# Reshaping a minibinder against a bacterial peroxiredoxin

The target was a glutathione-dependent peroxiredoxin from Alphaproteobacteria, an enzyme that reduces peroxides. The binder's site on it combined loops near the N-terminus, a short stretch of helix and a strand from later in the chain.

Target sequence: MTISLGDTLPSVTLFTKNENEVQKFDLSKWSLNKKVVFFFVPGAFTQTCSKQHLPGFVSKRDEFAKKGVDAVACISVNDPHVMLAWGHQSGAIGKIEMLSDPKAEFATALGTVKDFGQPLGIRSKRCGFVTEGGLITYLHIEEPGELSGSSAIEMLAALSC

The starting minibinder, 91 residues long: SDKAVKREYNSMSPEDKAFVEKNLKKFKKFEGDLEKALKFLKKVSKAIRKVEAAGGKNPSKKQRRQLRRLRVLKHIVAKRTLRRIRRLRAQ

Folding the sequences together gives this model.
Amino acid sequence: MTISLGDTLPSVTLFTKNENEVQKFDLSKWSLNKKVVFFFVPGAFTQTCSKQHLPGFVSKRDEFAKKGVDAVACISVNDPHVMLAWGHQSGAIGKIEMLSDPKAEFATALGTVKDFGQPLGIRSKRCGFVTEGGLITYLHIEEPGELSGSSAIEMLAALSC
Amino acid sequence: SDKAVKREYNSMSPEDKAFVEKNLKKFKKFEGDLEKALKFLKKVSKAIRKVEAAGGKNPSKKQRRQLRRLRVLKHIVAKRTLRRIRRLRAQ
Repeated sequence: MTISLGDTLPSVTLFTKNENEVQKFDLSKWSLNKKVVFFFVPGAFTQTCSKQHLPGFVSKRDEFAKKGVDAVACISVNDPHVMLAWGHQSGAIGKIEMLSDPKAEFATALGTVKDFGQPLGIRSKRCGFVTEGGLITYLHIEEPGELSGSSAIEMLAALSC
Repeated sequence: SDKAVKREYNSMSPEDKAFVEKNLKKFKKFEGDLEKALKFLKKVSKAIRKVEAAGGKNPSKKQRRQLRRLRVLKHIVAKRTLRRIRRLRAQ
């Protein structure tokens, strides 16, 4: 069962980390008054995620703001310590919310959860989605090995009209 | 699309139209409360998922009918909720 356009964000708790502590992140409440661009990656520090996907959003963050986007969030099943470290390495801190779904509860609720087997385990398929007030208005779930409709370039183009 | 949903609604039985209208009346009572509107959308989506899970690859005629009217309901409610979100942001 997979989310679709017109669905609301699931009520899940994600996690984030500032420099000193791990904090709970109430996704539904945080999103309620915002236009948010989300992308879910299979894993922090992996090749496509680190070389293309996250950097695309970092470099175009101001262009998203010009389209009325209040925030851009990256989600992965990696724990919050890994997500913070990856955010620092990628120049994303202060630009992209680096969110952790460590039990794949959000991926499961979205219907994007996938067992990548050993050595990767339970993760999420790569996807991109936009919410307005928590309502999903754009959605693209990638086929294995693809980076297309969930890329910064394509999501930015979709917001242009 | 709006055209596809309108055609679908117009082709439904009087009983299925009544189902949609009854639920729209419920929604109208609280559609001004964004949090309640989103919760109602979640409830409709969950109902769709339950019928989809029960029917699998070969849903019965009854299950197909239920999915159709729930999907029409979801579309209308989602569109009204989005219009209200955008209006509030424009203020």

All structures and binding effects described here were computed, not measured.

Two binder helices formed the interface. Helix 3 lay against target L32 and the N-terminal loops, while helix 4 ran from target D7 past the strand residues E132, L135 and T137 to D70. Each variant was made from the template, meaning the best design up to that point, and all mutations were in the binder.

## The contact faces of helices 3 and 4

The L34D+L82Q variant was predicted to bind far less tightly than the template. Binder L34 had rested on target L32, and binder L82 on target E132, L135 and T137. With both leucines replaced by polar residues, the binder could not be placed reliably. Loss of hydrophobic packing was a likely cause, though neither mutation was tested alone.

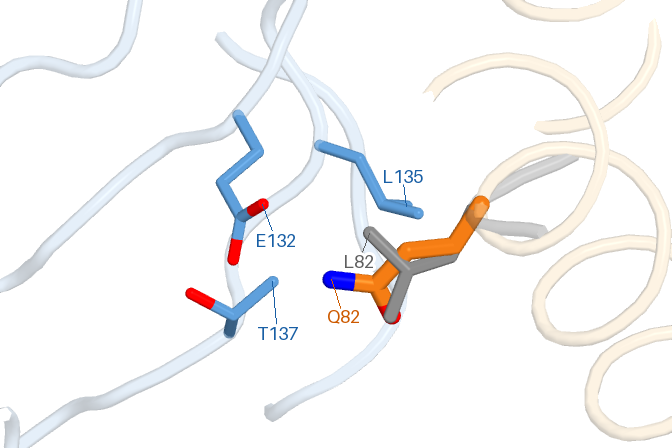
L82Q overlaid on the template's pose, with the old side chain in gray, the new one in orange and target E132, L135 and T137 in blue. Here and below, any dashes link polar atoms that lie close in one sampled model; the discussion ignores those that don't recur across predictions.

For I85T, predicted affinity fell. The isoleucine on helix 4 had packed against target E132 and G133, which the smaller, more polar threonine only grazed. Target L135 also changed partners, losing binder L82 and gaining L38, L41 and T81. The result suggested that position 85 benefited from a larger nonpolar surface.

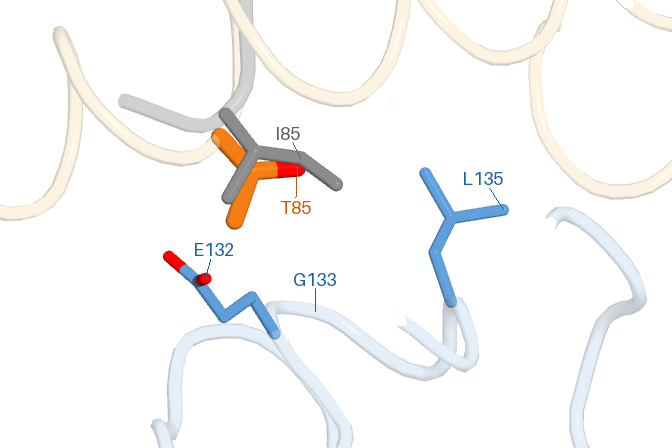
I85T beside target E132, G133 and L135.

K42Y+S45R, on helix 3, produced a loss in modelled binding. Binder K42 had hydrogen-bonded to target S11, whereas tyrosine merely brushed target T8. At position 45, arginine replaced serine's hydrogen bond to target D7 with a salt bridge and packed against target I3. Whatever that new charge pair contributed, it was not enough to carry the variant.

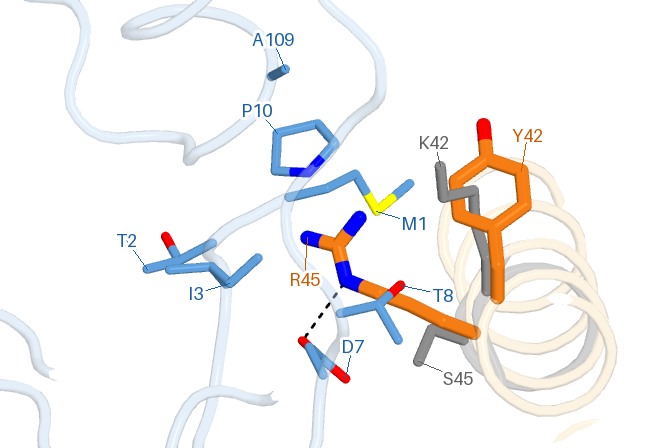
K42Y+S45R near the target's N-terminal residues, including I3, D7 and T8.

The computed effect of K74W was strongly unfavorable. This helix 4 lysine had formed a salt bridge with target D7, hydrogen-bonded to target S4 and packed on target G6. With tryptophan, no dependable bound arrangement emerged, plausibly because a bulky, neutral ring could not stand in for a flexible positive charge.

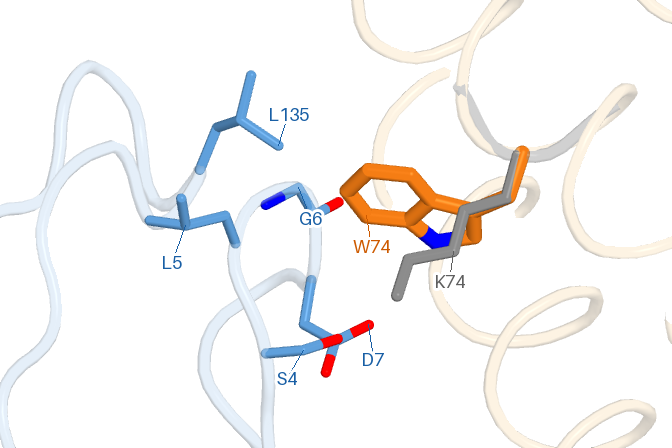
K74W overlaid on the template's pose, near target S4, G6 and D7.

K74I+L82A was predicted to make a much poorer binder. Isoleucine removed the charge facing target D7, and alanine cut back the side chain that had covered target E132, L135 and T137. The binder's placement again became uncertain, and either change could have been responsible.

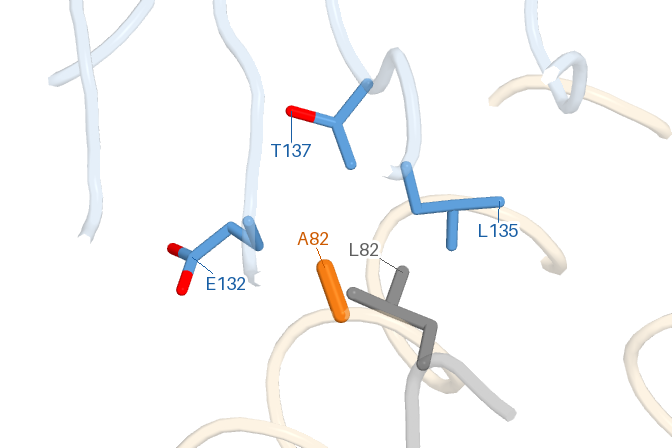
L82A opposite target E132, L135 and T137.

The L34P+I85L variant was expected to bind about as tightly as the template. Proline gave up the steady contact with target L32, and leucine only skimmed target E132 and G133. Elsewhere, binder E52 reached target M1, while binder L38 left target T8. These contacts did not readily explain the tie, and the starting design remained the template.

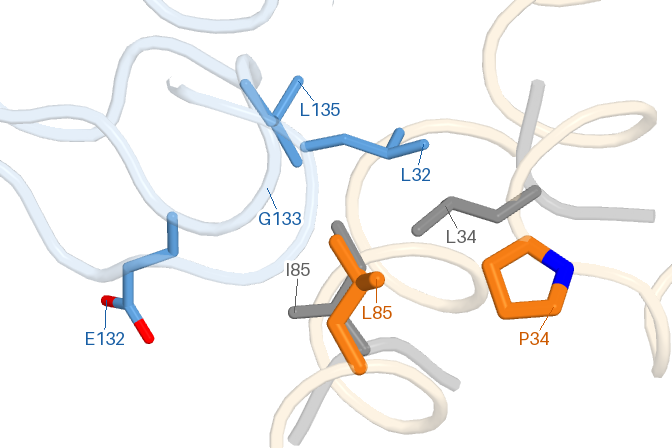
L34P+I85L with target L32, E132, G133 and L135.

## The surface around target G6, T8 and L135

With A78F+T81A, on helix 4, predicted affinity rose, and this variant became the template. Binder A78 had hardly reached target G6 and L135, but phenylalanine packed against both and against target T137. Position 81 went from no steady contact to a light touch on target L135, which also gained binder L38 and L41 and lost L82. The aromatic ring probably filled space that alanine had left empty, although T81A may have contributed too.

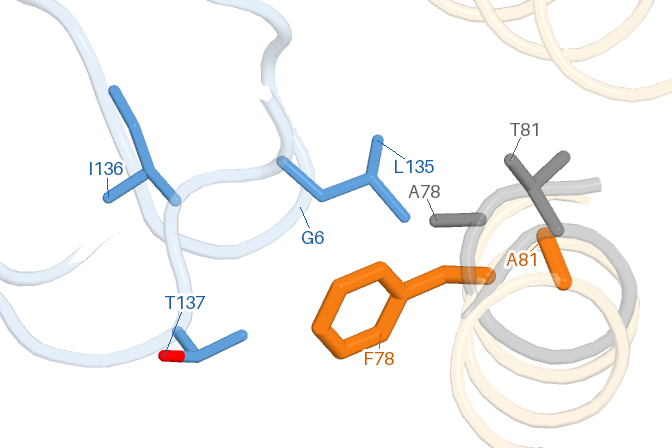
A78F+T81A beside target G6, L135, I136 and T137.

S45D+L82M brought a large loss in computed binding. In this template, binder S45 lightly touched target D7, so aspartate put two negative charges close together. Methionine kept the contacts of binder L82 with target E132 and T137 and added L135, while binder F78 lost target T137. Charge repulsion was the simplest explanation, but a cost from methionine could not be excluded.

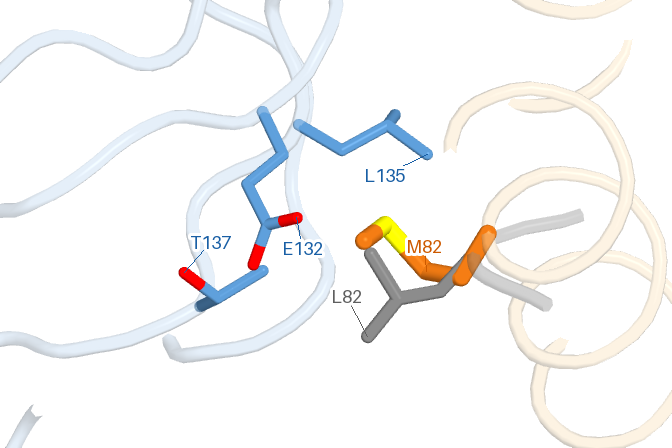
L82M with target E132, L135 and T137.

The predicted effect of L38Q+L41I was favorable, and both mutations were carried forward. The two helix 3 leucines had been leaning on target L135, and their replacements packed on target T8 instead. Binder Q38 also hydrogen-bonded to the backbone of target G133. Glutamine may have suited this spot because its carbon stem could pack while its amide paired with a loop backbone, though its share of the gain was not isolated.

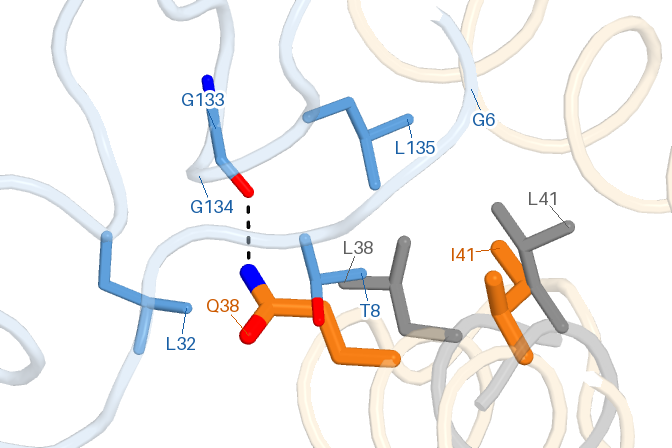
L38Q+L41I among target T8, G133, G134 and L135.

K74G+F78E was predicted to leave a far weaker binder. Glycine erased the side chain that had packed on target G6 and paired with target D7. Glutamate put a negative charge where the ring had covered target G6 and L135. No convincing complex was obtained, consistent with losing a salt bridge and a nonpolar contact together.

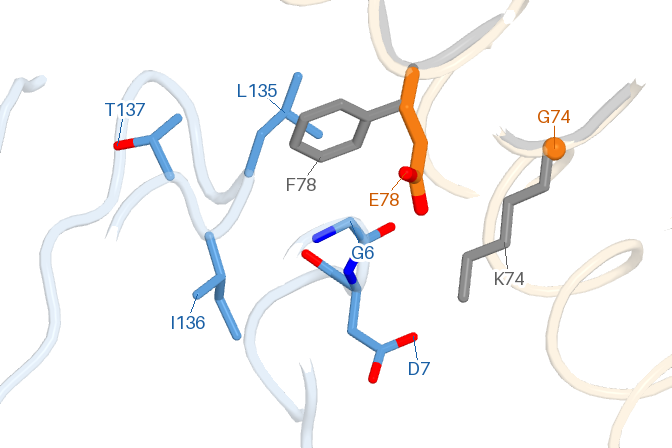
K74G+F78E overlaid on the template's pose, near target G6, D7 and L135.

F78N alone was also modelled as binding far less tightly than the template. Asparagine still packed on target G6 and even hydrogen-bonded to its backbone, but it lost the packing on target L135. Binder I41 picked up that leucine, while binder I85 shifted from it to target G133. This single mutation gave the clearest evidence for the value of F78, whose broad hydrophobic face apparently mattered more than an added hydrogen bond.

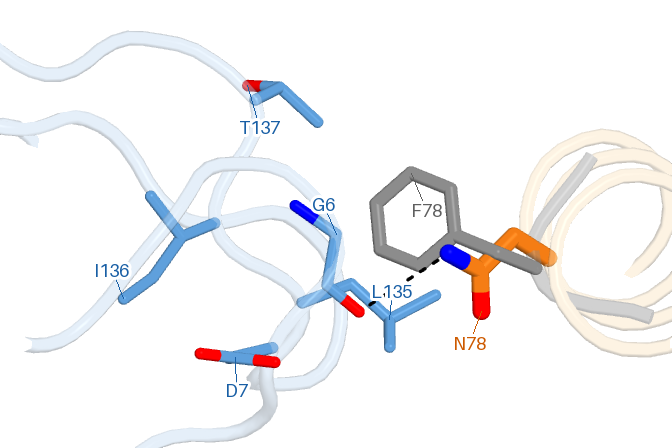
F78N near target G6, D7 and L135.

## The patch around target L32 and E132

For L34I, computed affinity went up, and the mutation joined the template. Isoleucine preserved the packing on target L32 and added target G133. Leucine and isoleucine are the same size but branch at different carbons, so the gain probably came from a better fit of shape.

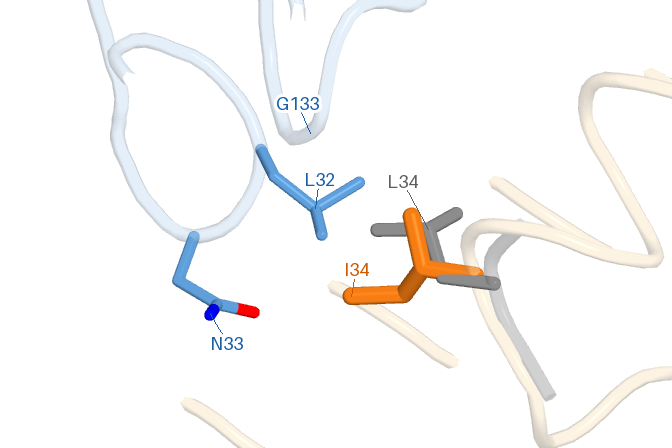
L34I next to target L32, N33 and G133.

E35W+I85W gave a gain in predicted binding and became the new template. Binder W35 kept the glutamate's contact with target L32 and extended to target S28. Binder I85 had been packing on target E132 and L135, whereas W85 spread across target N33, K34, K35, E132 and G133 and hydrogen-bonded to the backbone of target L32. Binder I34, Q38 and F78 also gained contacts with target L135, G134 and I136, respectively.

Tryptophan offers both a wide ring and a hydrogen-bond donor, and position 85 appeared to use both. Because the two tryptophans arrived together, however, the credit belonged to the pair.

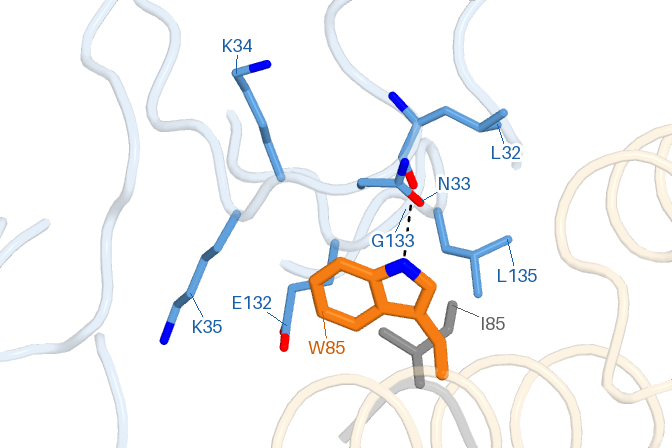
I85W with target L32, N33, K34, K35, E132 and G133.

The modelled effect of A81E+R86K was sharply unfavorable. Binder R86 had made a salt bridge with target E132, which lysine scarcely reached despite having the same charge. Glutamate at position 81 pressed an acidic side chain onto hydrophobic target L135, which alanine had only brushed. Helix 3 contacts shifted as well: binder I34 lost target G133 and L135, and binder Q38 traded target G134 for L135, while binder W35 and K42 gained target K29 and S11, respectively. The missing salt bridge, the awkwardly placed acid or both could have caused the drop.

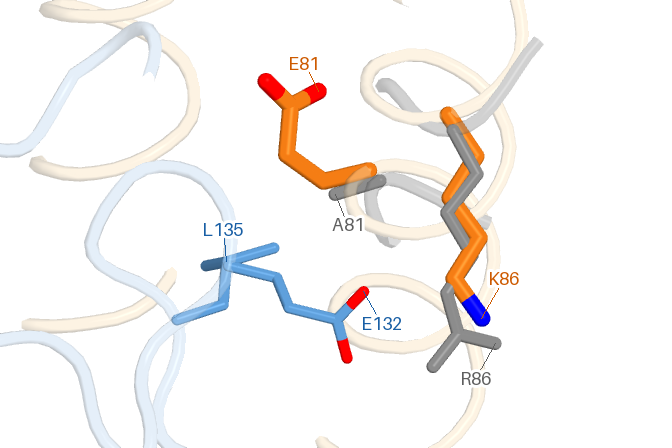
A81E+R86K facing target E132 and L135.

## The edge at the target's N-terminus

R49I was predicted to leave binding essentially unchanged, and the template was kept. Both arginine and isoleucine packed on target M1, although binder S45 lost its hydrogen bond to target D7 in the variant. This helix 3 position seemed to supply packing surface, with little need for a positive charge.

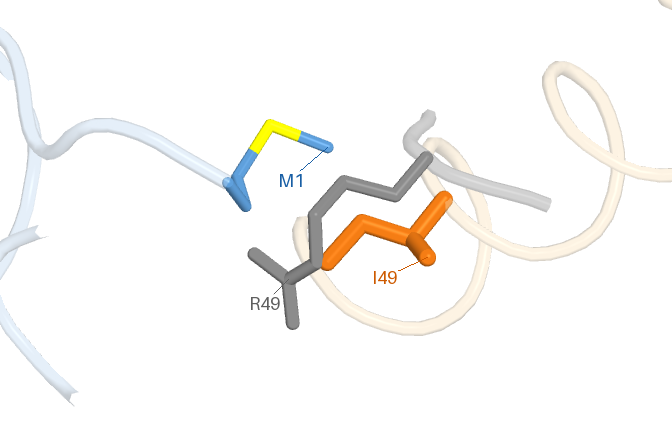
R49I beside target M1.

## The interface as a whole

The best design carried L34I+E35W+L38Q+L41I+A78F+T81A+I85W. It was predicted to bind far better than the starting design, and its interface was modelled with confidence.

Final sequence: SDKAVKREYNSMSPEDKAFVEKNLKKFKKFEGDIWKAQKFIKKVSKAIRKVEAAGGKNPSKKQRRQLRRLRVLKHIVFKRALRRWRRLRAQ

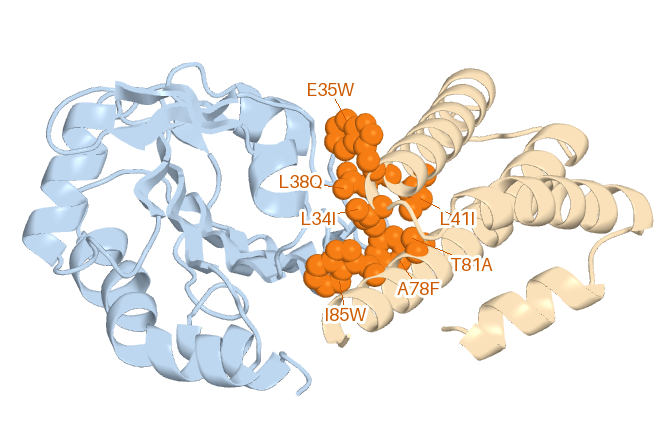
The final complex, with the target in pale blue, the binder in pale orange and side chains that differ from the start as orange spheres.

On helix 4, the predictions favored large hydrophobic side chains flanked by positive charges. Binder F78 covered target G6, L135 and I136, binder L82 lay along the same strand, and binder W85 spanned the target segments around N33 and E132. Binder K74, R86 and R89 paired with target D7, E132 and D70, respectively, though R89 was never varied.

On helix 3, they favored isoleucine at 34 and tryptophan at 35 against target L32, glutamine at 38 to reach the backbone of target G133, and isoleucine at 41 against target T8. Of these, only I34 was tested alone. Binder K42 and S45 supplied hydrogen bonds to the target's N-terminal loops, while position 49 accepted either a charged or a nonpolar side chain.

The predictions argued most directly against swapping K74 for a neutral ring or placing small polar residues at 78 or 85. Paired mutations also cautioned against acids at 34, 45, 78 or 81, a small or polar residue at 82, and shortening R86 to lysine. Overall, they favored a binder that covered target L32 and L135 with well-fitting nonpolar surface and met the surrounding acids with positive side chains long enough to reach them.